Scientist: A phenylalanine on one of the target's helices lies against both of the binder's contact helices. The target is a DUF2812 domain-containing protein from Clostridia, and the design is a 79-residue minibinder.

Target: MSETKTLHRNFWVWEFEKEERWLNEMAQEGWALQNAGFCTYTFEKTEPGQYIIRLAMLDSSPDFESFMEELEAQSVGHCFSWGYFRRSAQLGPFDMFSDVDSRISHLNKIGQMVRLLCLANLLIGVTNTFSGASLAWLNLLCATFLAYGLGRISSKRESLVEERQLHECIFSP

Starting binder: SAFGMLLKMYARILKKYYRLNYGKVGVDKMQEIKKMIKEKMKKFSDEEIEKKLAEPPPPIDLKSASYDELKQYFKDLLQ

Structure prediction before any mutation:
């Protein structure tokens, strides 16, 4: 039985890059992700740098996971709409996104989801405030936090847009 | 089934392309092509699928092919 350890850590949906970076840092230290769940990560002892870890939004779960296996990537867990995959580093680099435009599109999807949640909390909070409900302020607080998350997503998206424009200016004829 | 076998044959081509071009494409674009292949294959009858499975696919230089060239290759195969 291989040596394992379990860690608990929280990442917000807009922190997916931070989560992925942390998982790969663990893999570089000889602890490759074996299973991921809600705020729970189980690692197994491996050779340092043996695996590359990537997150992907699950679309049609059985078809996508089967395709990942065909590309020699192993599913190591899922949480809500997220899948966690690992692939041997000996096979070469492993990236979910082909270019900057793909990353911008991904951020737009996350932003749309967070925007809908923010609007829902805002509507519920306002409605309950007018109805006199004692906990309506919780929805307004949640809406404020989600608006902060939207700011984080927008900042990352704008940074990628600027990166793309600089690349086009430098490498265009 | 013939459908599944043909899809597996095309997936092996996609796997080889990904291994040769890992710095140029990510999994997202490979999945996009696989979805396109599957959608186009659903428009063929079982006999057409069996015919395509029996034919060797035309050669393609996967090392030199761009993503757009690979996409067009499969569009031409599945007309």
């Amino acid at each position: 039985m291989s040596e394992t350890k379990t860690l608990h850590r929280n990442f917000w949906v807009w922190e997916f890059e931070k989560e992925e970076r942390w998982l790969n840092e663990m893999a570089q230290e000889g602890w490759a992700l074996q299973n991921a769940g809600f705020c729970t990560y189980t690692f197994e002892k491996t050779e340092p740098g043996q695996y590359i870890i990537r997150l992907a939004m699950l679309d049609s779960s059985p078809d996508f996971e089967s395709f990942m296996e065909e590309l020699e990537a192993q599913s190591v867990g899922h949480c809500f709409s997220w899948g966690y995959f690992r692939r041997s580093a000996q096979l070469g680099p492993f990236d979910m996104f082909s270019d900057v435009d793909s990353r911008i599109s991904h951020l737009n999807k996350i932003g749309q989801m967070v925007r809908l949640l923010c609007l829902a909390n805002l509507l519920i909070g306002v409605t309950n405030t007018f109805s006199g409900a004692s906990l309506a302020w919780l929805n307004l607080l949640c809406a404020t936090f989600l608006a902060y998350g939207l700011g984080r997503i927008s900042s990352k998206r704008e940074s990628l847009v600027e990166e793309r424009q600089l690349h086009e200016c430098i490498f265009s004829p | 089934s013939a459908f599944g076998m043909l899809l597996k044959m095309y997936a092996r081509i996609l796997k080889k392309y990904y291994r040769l071009n890992y710095g140029k494409v990510g999994v997202d674009k490979m999945q996009e092509i696989k979805k396109m292949i599957k959608e186009k294959m659903k428009k063929f009858s079982d006999e057409e699928i069996e015919k395509k499975l029996a034919e060797p696919p035309p050669p393609i230089d996967l090392k030199s092919a761009s993503y757009d060239e690979l996409k067009q290759y499969f569009k031409d195969l599945l007309q």

Colleague: The structures and outcomes here are computed predictions, plausible but not confirmed by measurement. Each mutant is compared with the parent, meaning the best design so far.

Scientist: The binder's K38, on helix 2, forms a salt bridge with the target's D63. What does K to H at position 38 do?

Colleague: Predicted binding is weaker, and the mutant has no reliable pose. Histidine is shorter and mostly uncharged, so it probably cannot maintain the bridge.

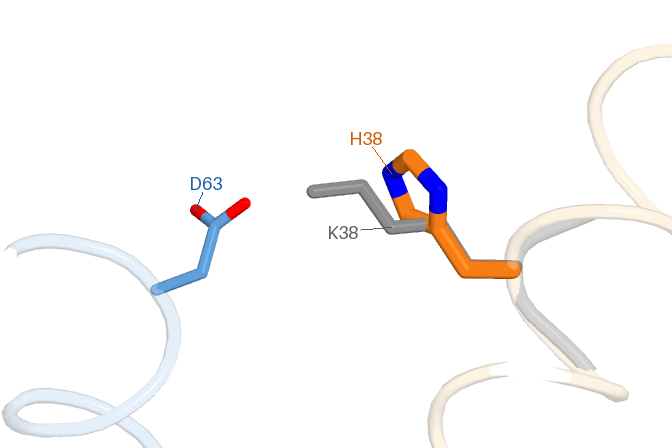
K to H at position 38, overlaid on the parent's pose, with the old side chain gray, the new one orange and the target's D63 blue. These views use one predicted model apiece and draw its polar contacts as dashes; the text counts only contacts that most of the models share.

Scientist: In the binder's loop, the backbone of G26 hydrogen-bonds to the target's S98. How about G to V at position 26?

Colleague: Predicted binding is far weaker, with no dependable placement. The turn may need a backbone shape that glycine adopts easily and branched valine resists.

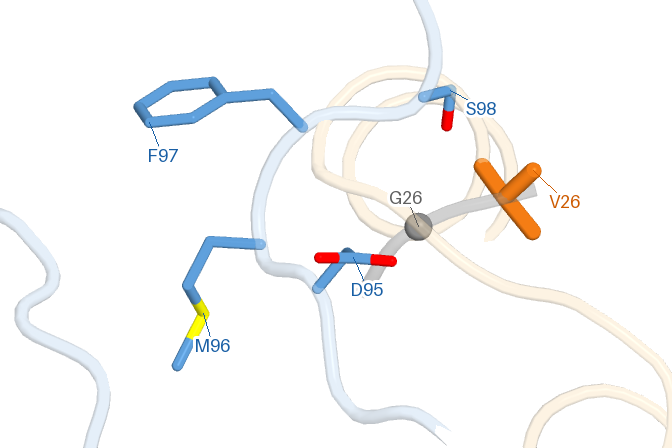
G to V at position 26, overlaid on the parent's pose beside the target's D95, M96, F97 and S98.

Scientist: The binder's V27 rests against the target's M68, L71, F94 and M96, and shares a backbone hydrogen bond with D95. And V to M at position 27?

Colleague: That gives much weaker predicted binding and an uncertain pose. Methionine is hydrophobic too, but likely too long for this pocket.

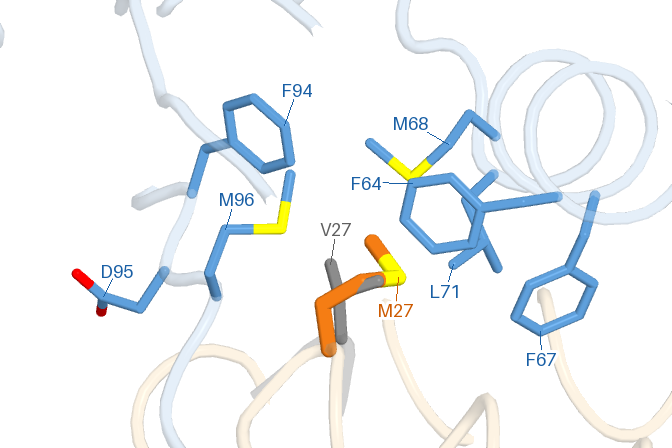
V to M at position 27, overlaid on the parent's pose among the target's M68, L71, F94 and M96.

Scientist: What about V to L at position 25, where the binder's loop only grazes the target's S98?

Colleague: Predicted binding is about the same, so the parent stays. Leucine also just brushes S98. The binder's Y22 gains contact with the target's G92, while its Y18 loses a hydrogen bond to the target's D95, changes that may offset each other.

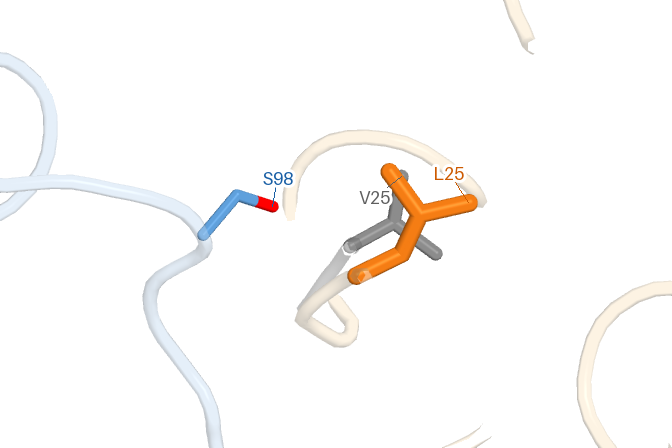
V to L at position 25, beside the target's S98.

Scientist: On helix 1, the binder's R19 forms a salt bridge with the target's E72 but sits near its positive R87. What follows from R to I at position 19?

Colleague: Weaker predicted binding, without a trustworthy pose. Isoleucine removes the repulsion but cannot form a salt bridge, which appears to be a net loss.

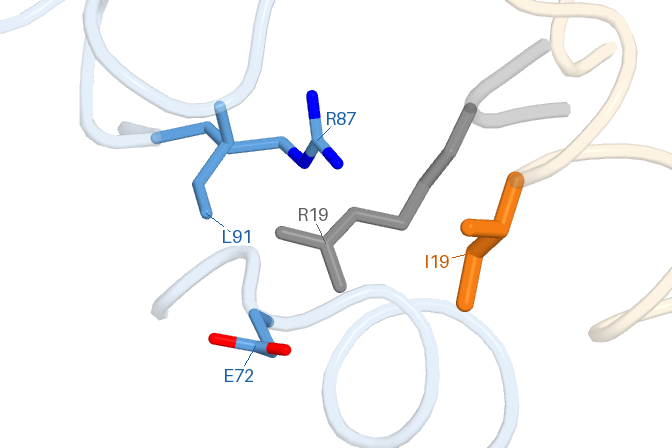
R to I at position 19, with the target's E72, R87 and L91.

Scientist: Back at the binder's lysine that pairs with the target's D63, how does K to S at position 38 fare?

Colleague: Binding is predicted to be far weaker, and the placement is unclear. Like histidine, serine lacks lysine's reach and steady positive charge, which suggests those features matter.

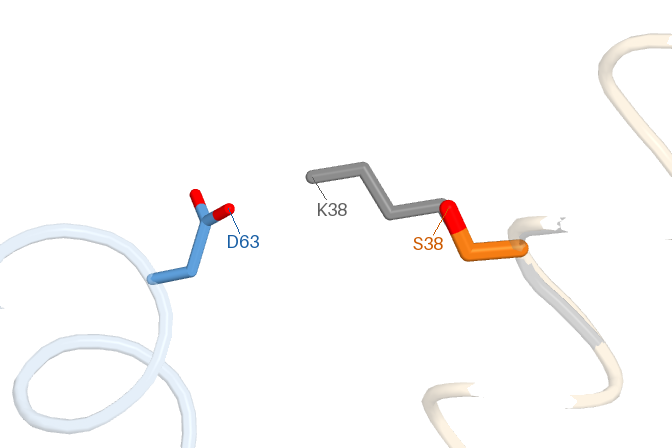
K to S at position 38, overlaid on the parent's pose near the target's D63.

Scientist: And R to D at position 19, replacing the arginine that lies by the target's E72 and R87?

Colleague: Predicted binding is stronger, and this mutant becomes the parent. The binder's D19 forms a salt bridge with R87, while its K15 takes over the bridge to E72, though also coming near R87. Unlike isoleucine, aspartate seems to turn repulsion into attraction.

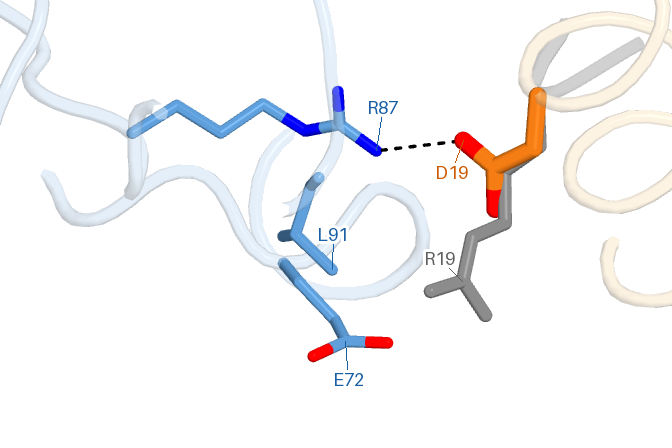
R to D at position 19, with the target's E72, R87 and L91.

Scientist: The binder's A11 touches the target's E70. What does A to V at position 11 do?

Colleague: It leaves predicted binding essentially unchanged and is not kept. Valine reaches the target's F67 as well as E70, but the binder's L14 loses F67, perhaps an even trade.

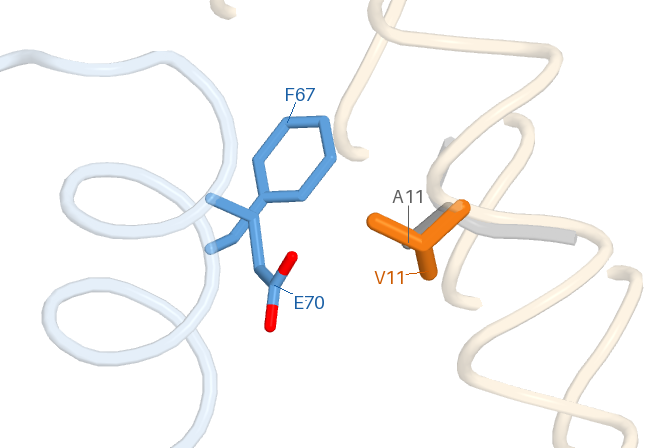
A to V at position 11, with the target's F67 and E70.

Scientist: In this parent, V27 sits among the target's F64, L71, F94 and M96. What about V to H at position 27?

Colleague: Predicted binding becomes much weaker, and no clear pose emerges. A bulky polar ring probably fits badly among those hydrophobic side chains.

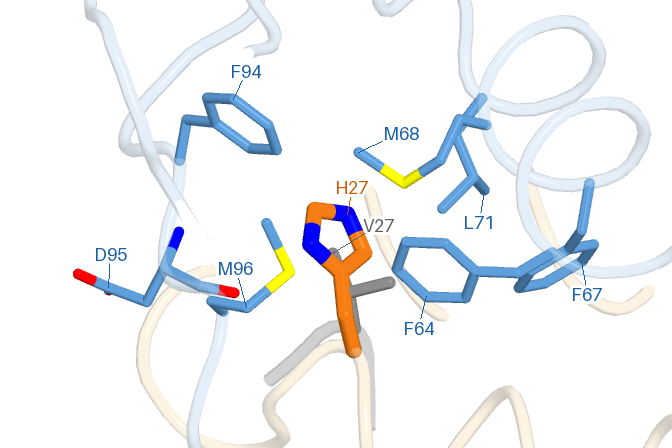
V to H at position 27, overlaid on the parent's pose among the target's F64, L71, F94 and M96.

Scientist: The binder's Y18 hydrogen-bonds to the backbone of the target's D95. How does Y to R at position 18 turn out?

Colleague: Far weaker binding is predicted, with the arrangement in doubt. Arginine gives up the aromatic ring and may bring a positive charge too near the target's R87.

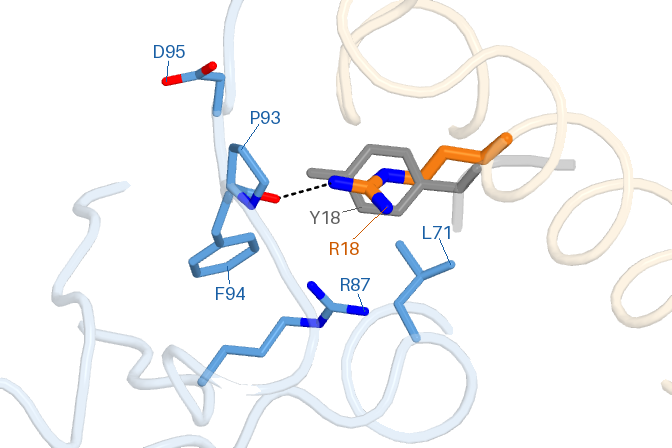
Y to R at position 18, with the target's L71, R87 and D95.

Scientist: Returning to the binder's alanine against the target's E70, what about A to I at position 11?

Colleague: Predicted binding hardly moves, so alanine stays. Isoleucine touches the target's F67 and E70, as valine does, and extra bulk here apparently adds little.

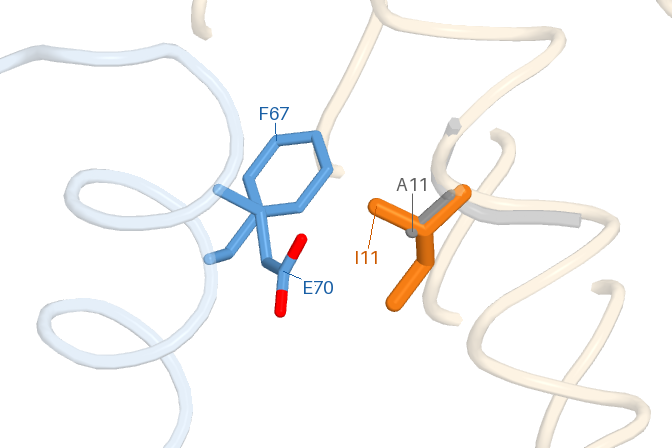
A to I at position 11, with the target's F67 and E70.

Scientist: The binder's K34 leans on the target's F67. What happens with K to Y at position 34?

Colleague: The mutation makes predicted binding stronger and joins D19 in the parent. Tyrosine contacts the target's D63 and F67. The binder's V27 also regains the target's M68, and its Q31 hydrogen-bonds to the backbone of the target's F64. A ring likely covers F67 better than a flexible lysine does.

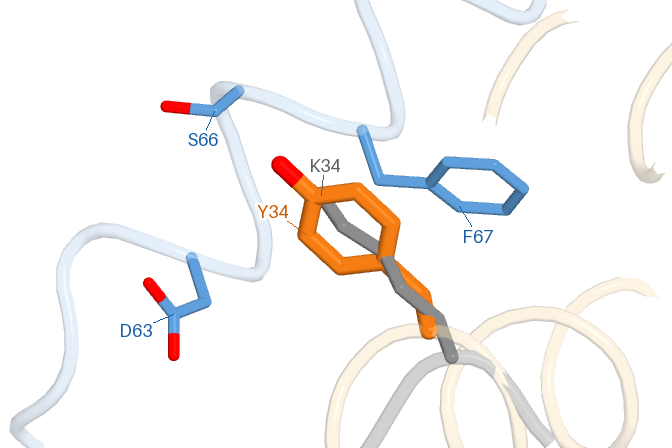
K to Y at position 34, with the target's D63, S66 and F67.

Scientist: The binder's K8 lies against the target's E70. And K to Y at position 8?

Colleague: Here predicted binding is weaker. Tyrosine still touches E70, but the newly gained M68 contact and F64 hydrogen bond disappear, as does a contact between the binder's A11 and the target's F67. Lysine's charge may suit the acidic neighbor better.

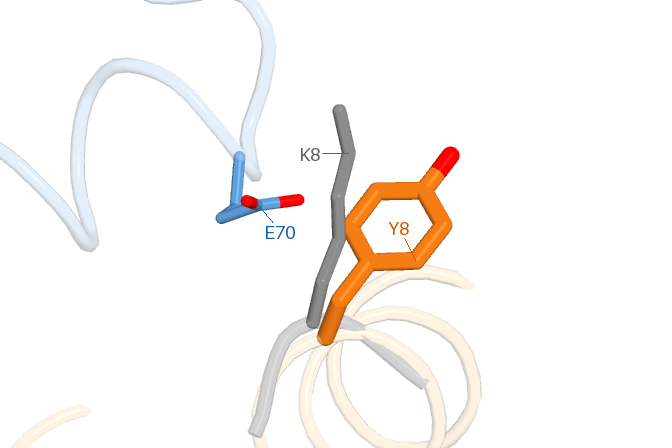
K to Y at position 8, beside the target's E70.

Scientist: The binder's D28 touches the target's M96 and F97, pairs backbones with M96, and hydrogen-bonds to S98 and S102. What does D to P at position 28 do?

Colleague: It makes predicted binding weaker. Proline keeps only the F97 contact, and other contacts shift around it. With neither a backbone NH nor a carboxylate, it cannot make those hydrogen bonds, the likely cause.

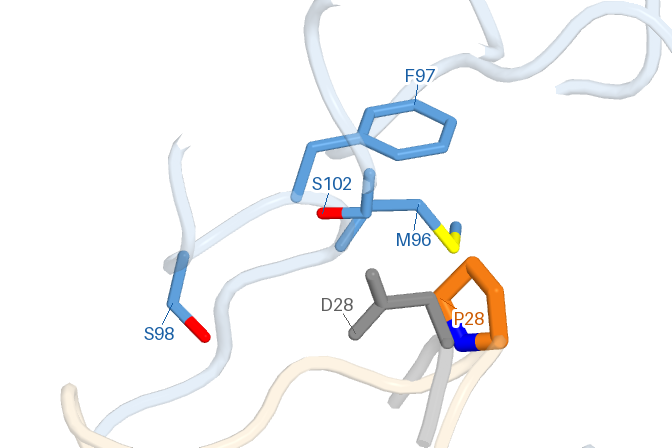
D to P at position 28, with the target's M96, F97, S98 and S102.

Scientist: The binder's Y18 now touches the target's L71 and R87, besides bonding to D95. How about Y to Q at position 18?

Colleague: Predicted binding is much weaker. Glutamine makes no lasting contact with the target, and the binder's A11, V27 and Q31 each lose an interaction. Since neutral glutamine suffers as arginine does, tyrosine's ring and hydroxyl are probably what both lack.

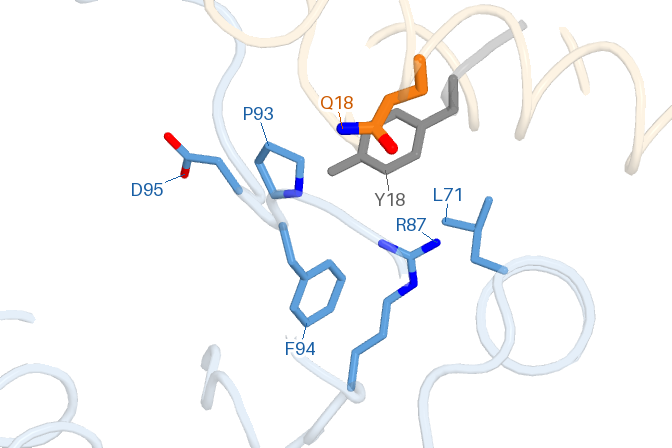
Y to Q at position 18, with the target's L71, R87 and D95.

Scientist: The binder's Q31 rests on the target's F64 and F67 and hydrogen-bonds to the F64 backbone. What comes of Q to F at position 31?

Colleague: Stronger predicted binding, so this becomes the parent. Phenylalanine forfeits that bond but lies against the target's D63, F64 and F67. The binder's V27 adds contact with F64 and a backbone bond to the target's M96, though some packing elsewhere is lost. Clustering the aromatic rings likely outweighs the losses.

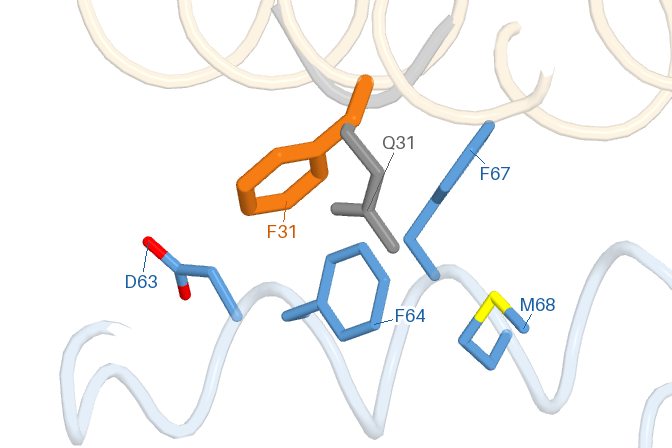
Q to F at position 31, with the target's D63, F64, F67 and M68.

Scientist: That leaves the binder's V27 surrounded by the target's F64, M68, L71, F94 and M96. What about V to E at position 27?

Colleague: Binding is predicted to be far weaker, with no settled pose. Burying a negative charge in that hydrophobic pocket is presumably costly.

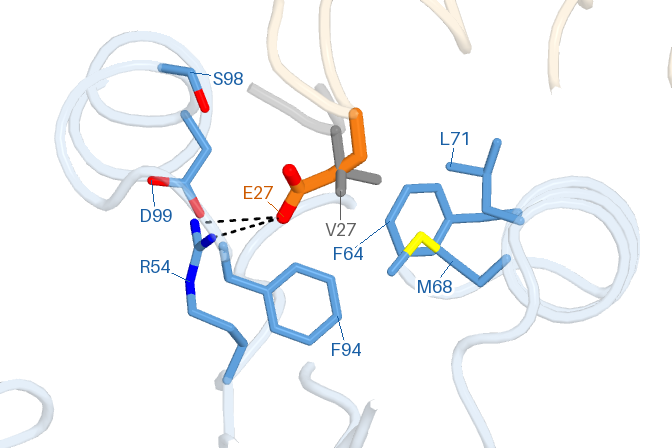
V to E at position 27, with the target's F64, M68, L71 and F94.

Scientist: Which design comes out best overall?

Colleague: The one combining R to D at position 19, K to Y at position 34 and Q to F at position 31. Its predicted binding is far stronger than the starting binder's, and its interface is modelled with confidence.

Final binder: SAFGMLLKMYARILKKYYDLNYGKVGVDKMFEIYKMIKEKMKKFSDEEIEKKLAEPPPPIDLKSASYDELKQYFKDLLQ

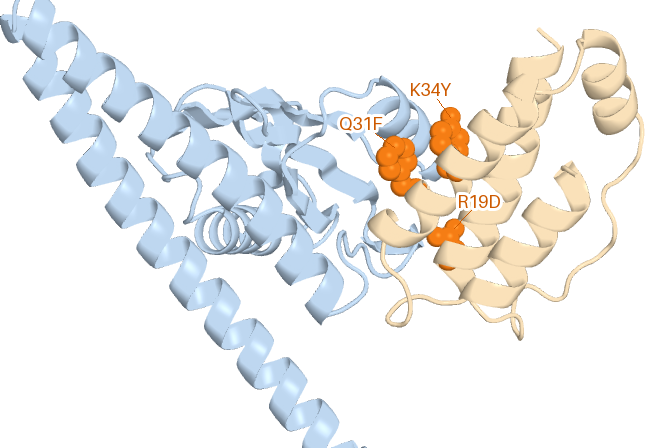
The final complex, with the target pale blue, the binder pale orange and the side chains that differ from the start as orange spheres.

Scientist: So what does this target want from a binder?

Colleague: The predictions favor a compact valine at binder position 27, seated in the hydrophobic pocket, with G26 and D28 on either side hydrogen-bonding to the target's loop. They favor aromatic rings at positions 31 and 34 against the target's F67, and tyrosine at 18 reaching its D95 backbone. Around that core, they prefer paired charges: the binder's D19, K15 and K38 with the target's R87, E72 and D63, respectively.

Larger hydrophobic side chains at binder positions 11 and 25 bring no predicted gain. The predictions argue against long or polar replacements at 27, valine at 26, proline at 28, tyrosine at 8, losing the tyrosine at 18, and giving up the salt bridges at 19 and 38.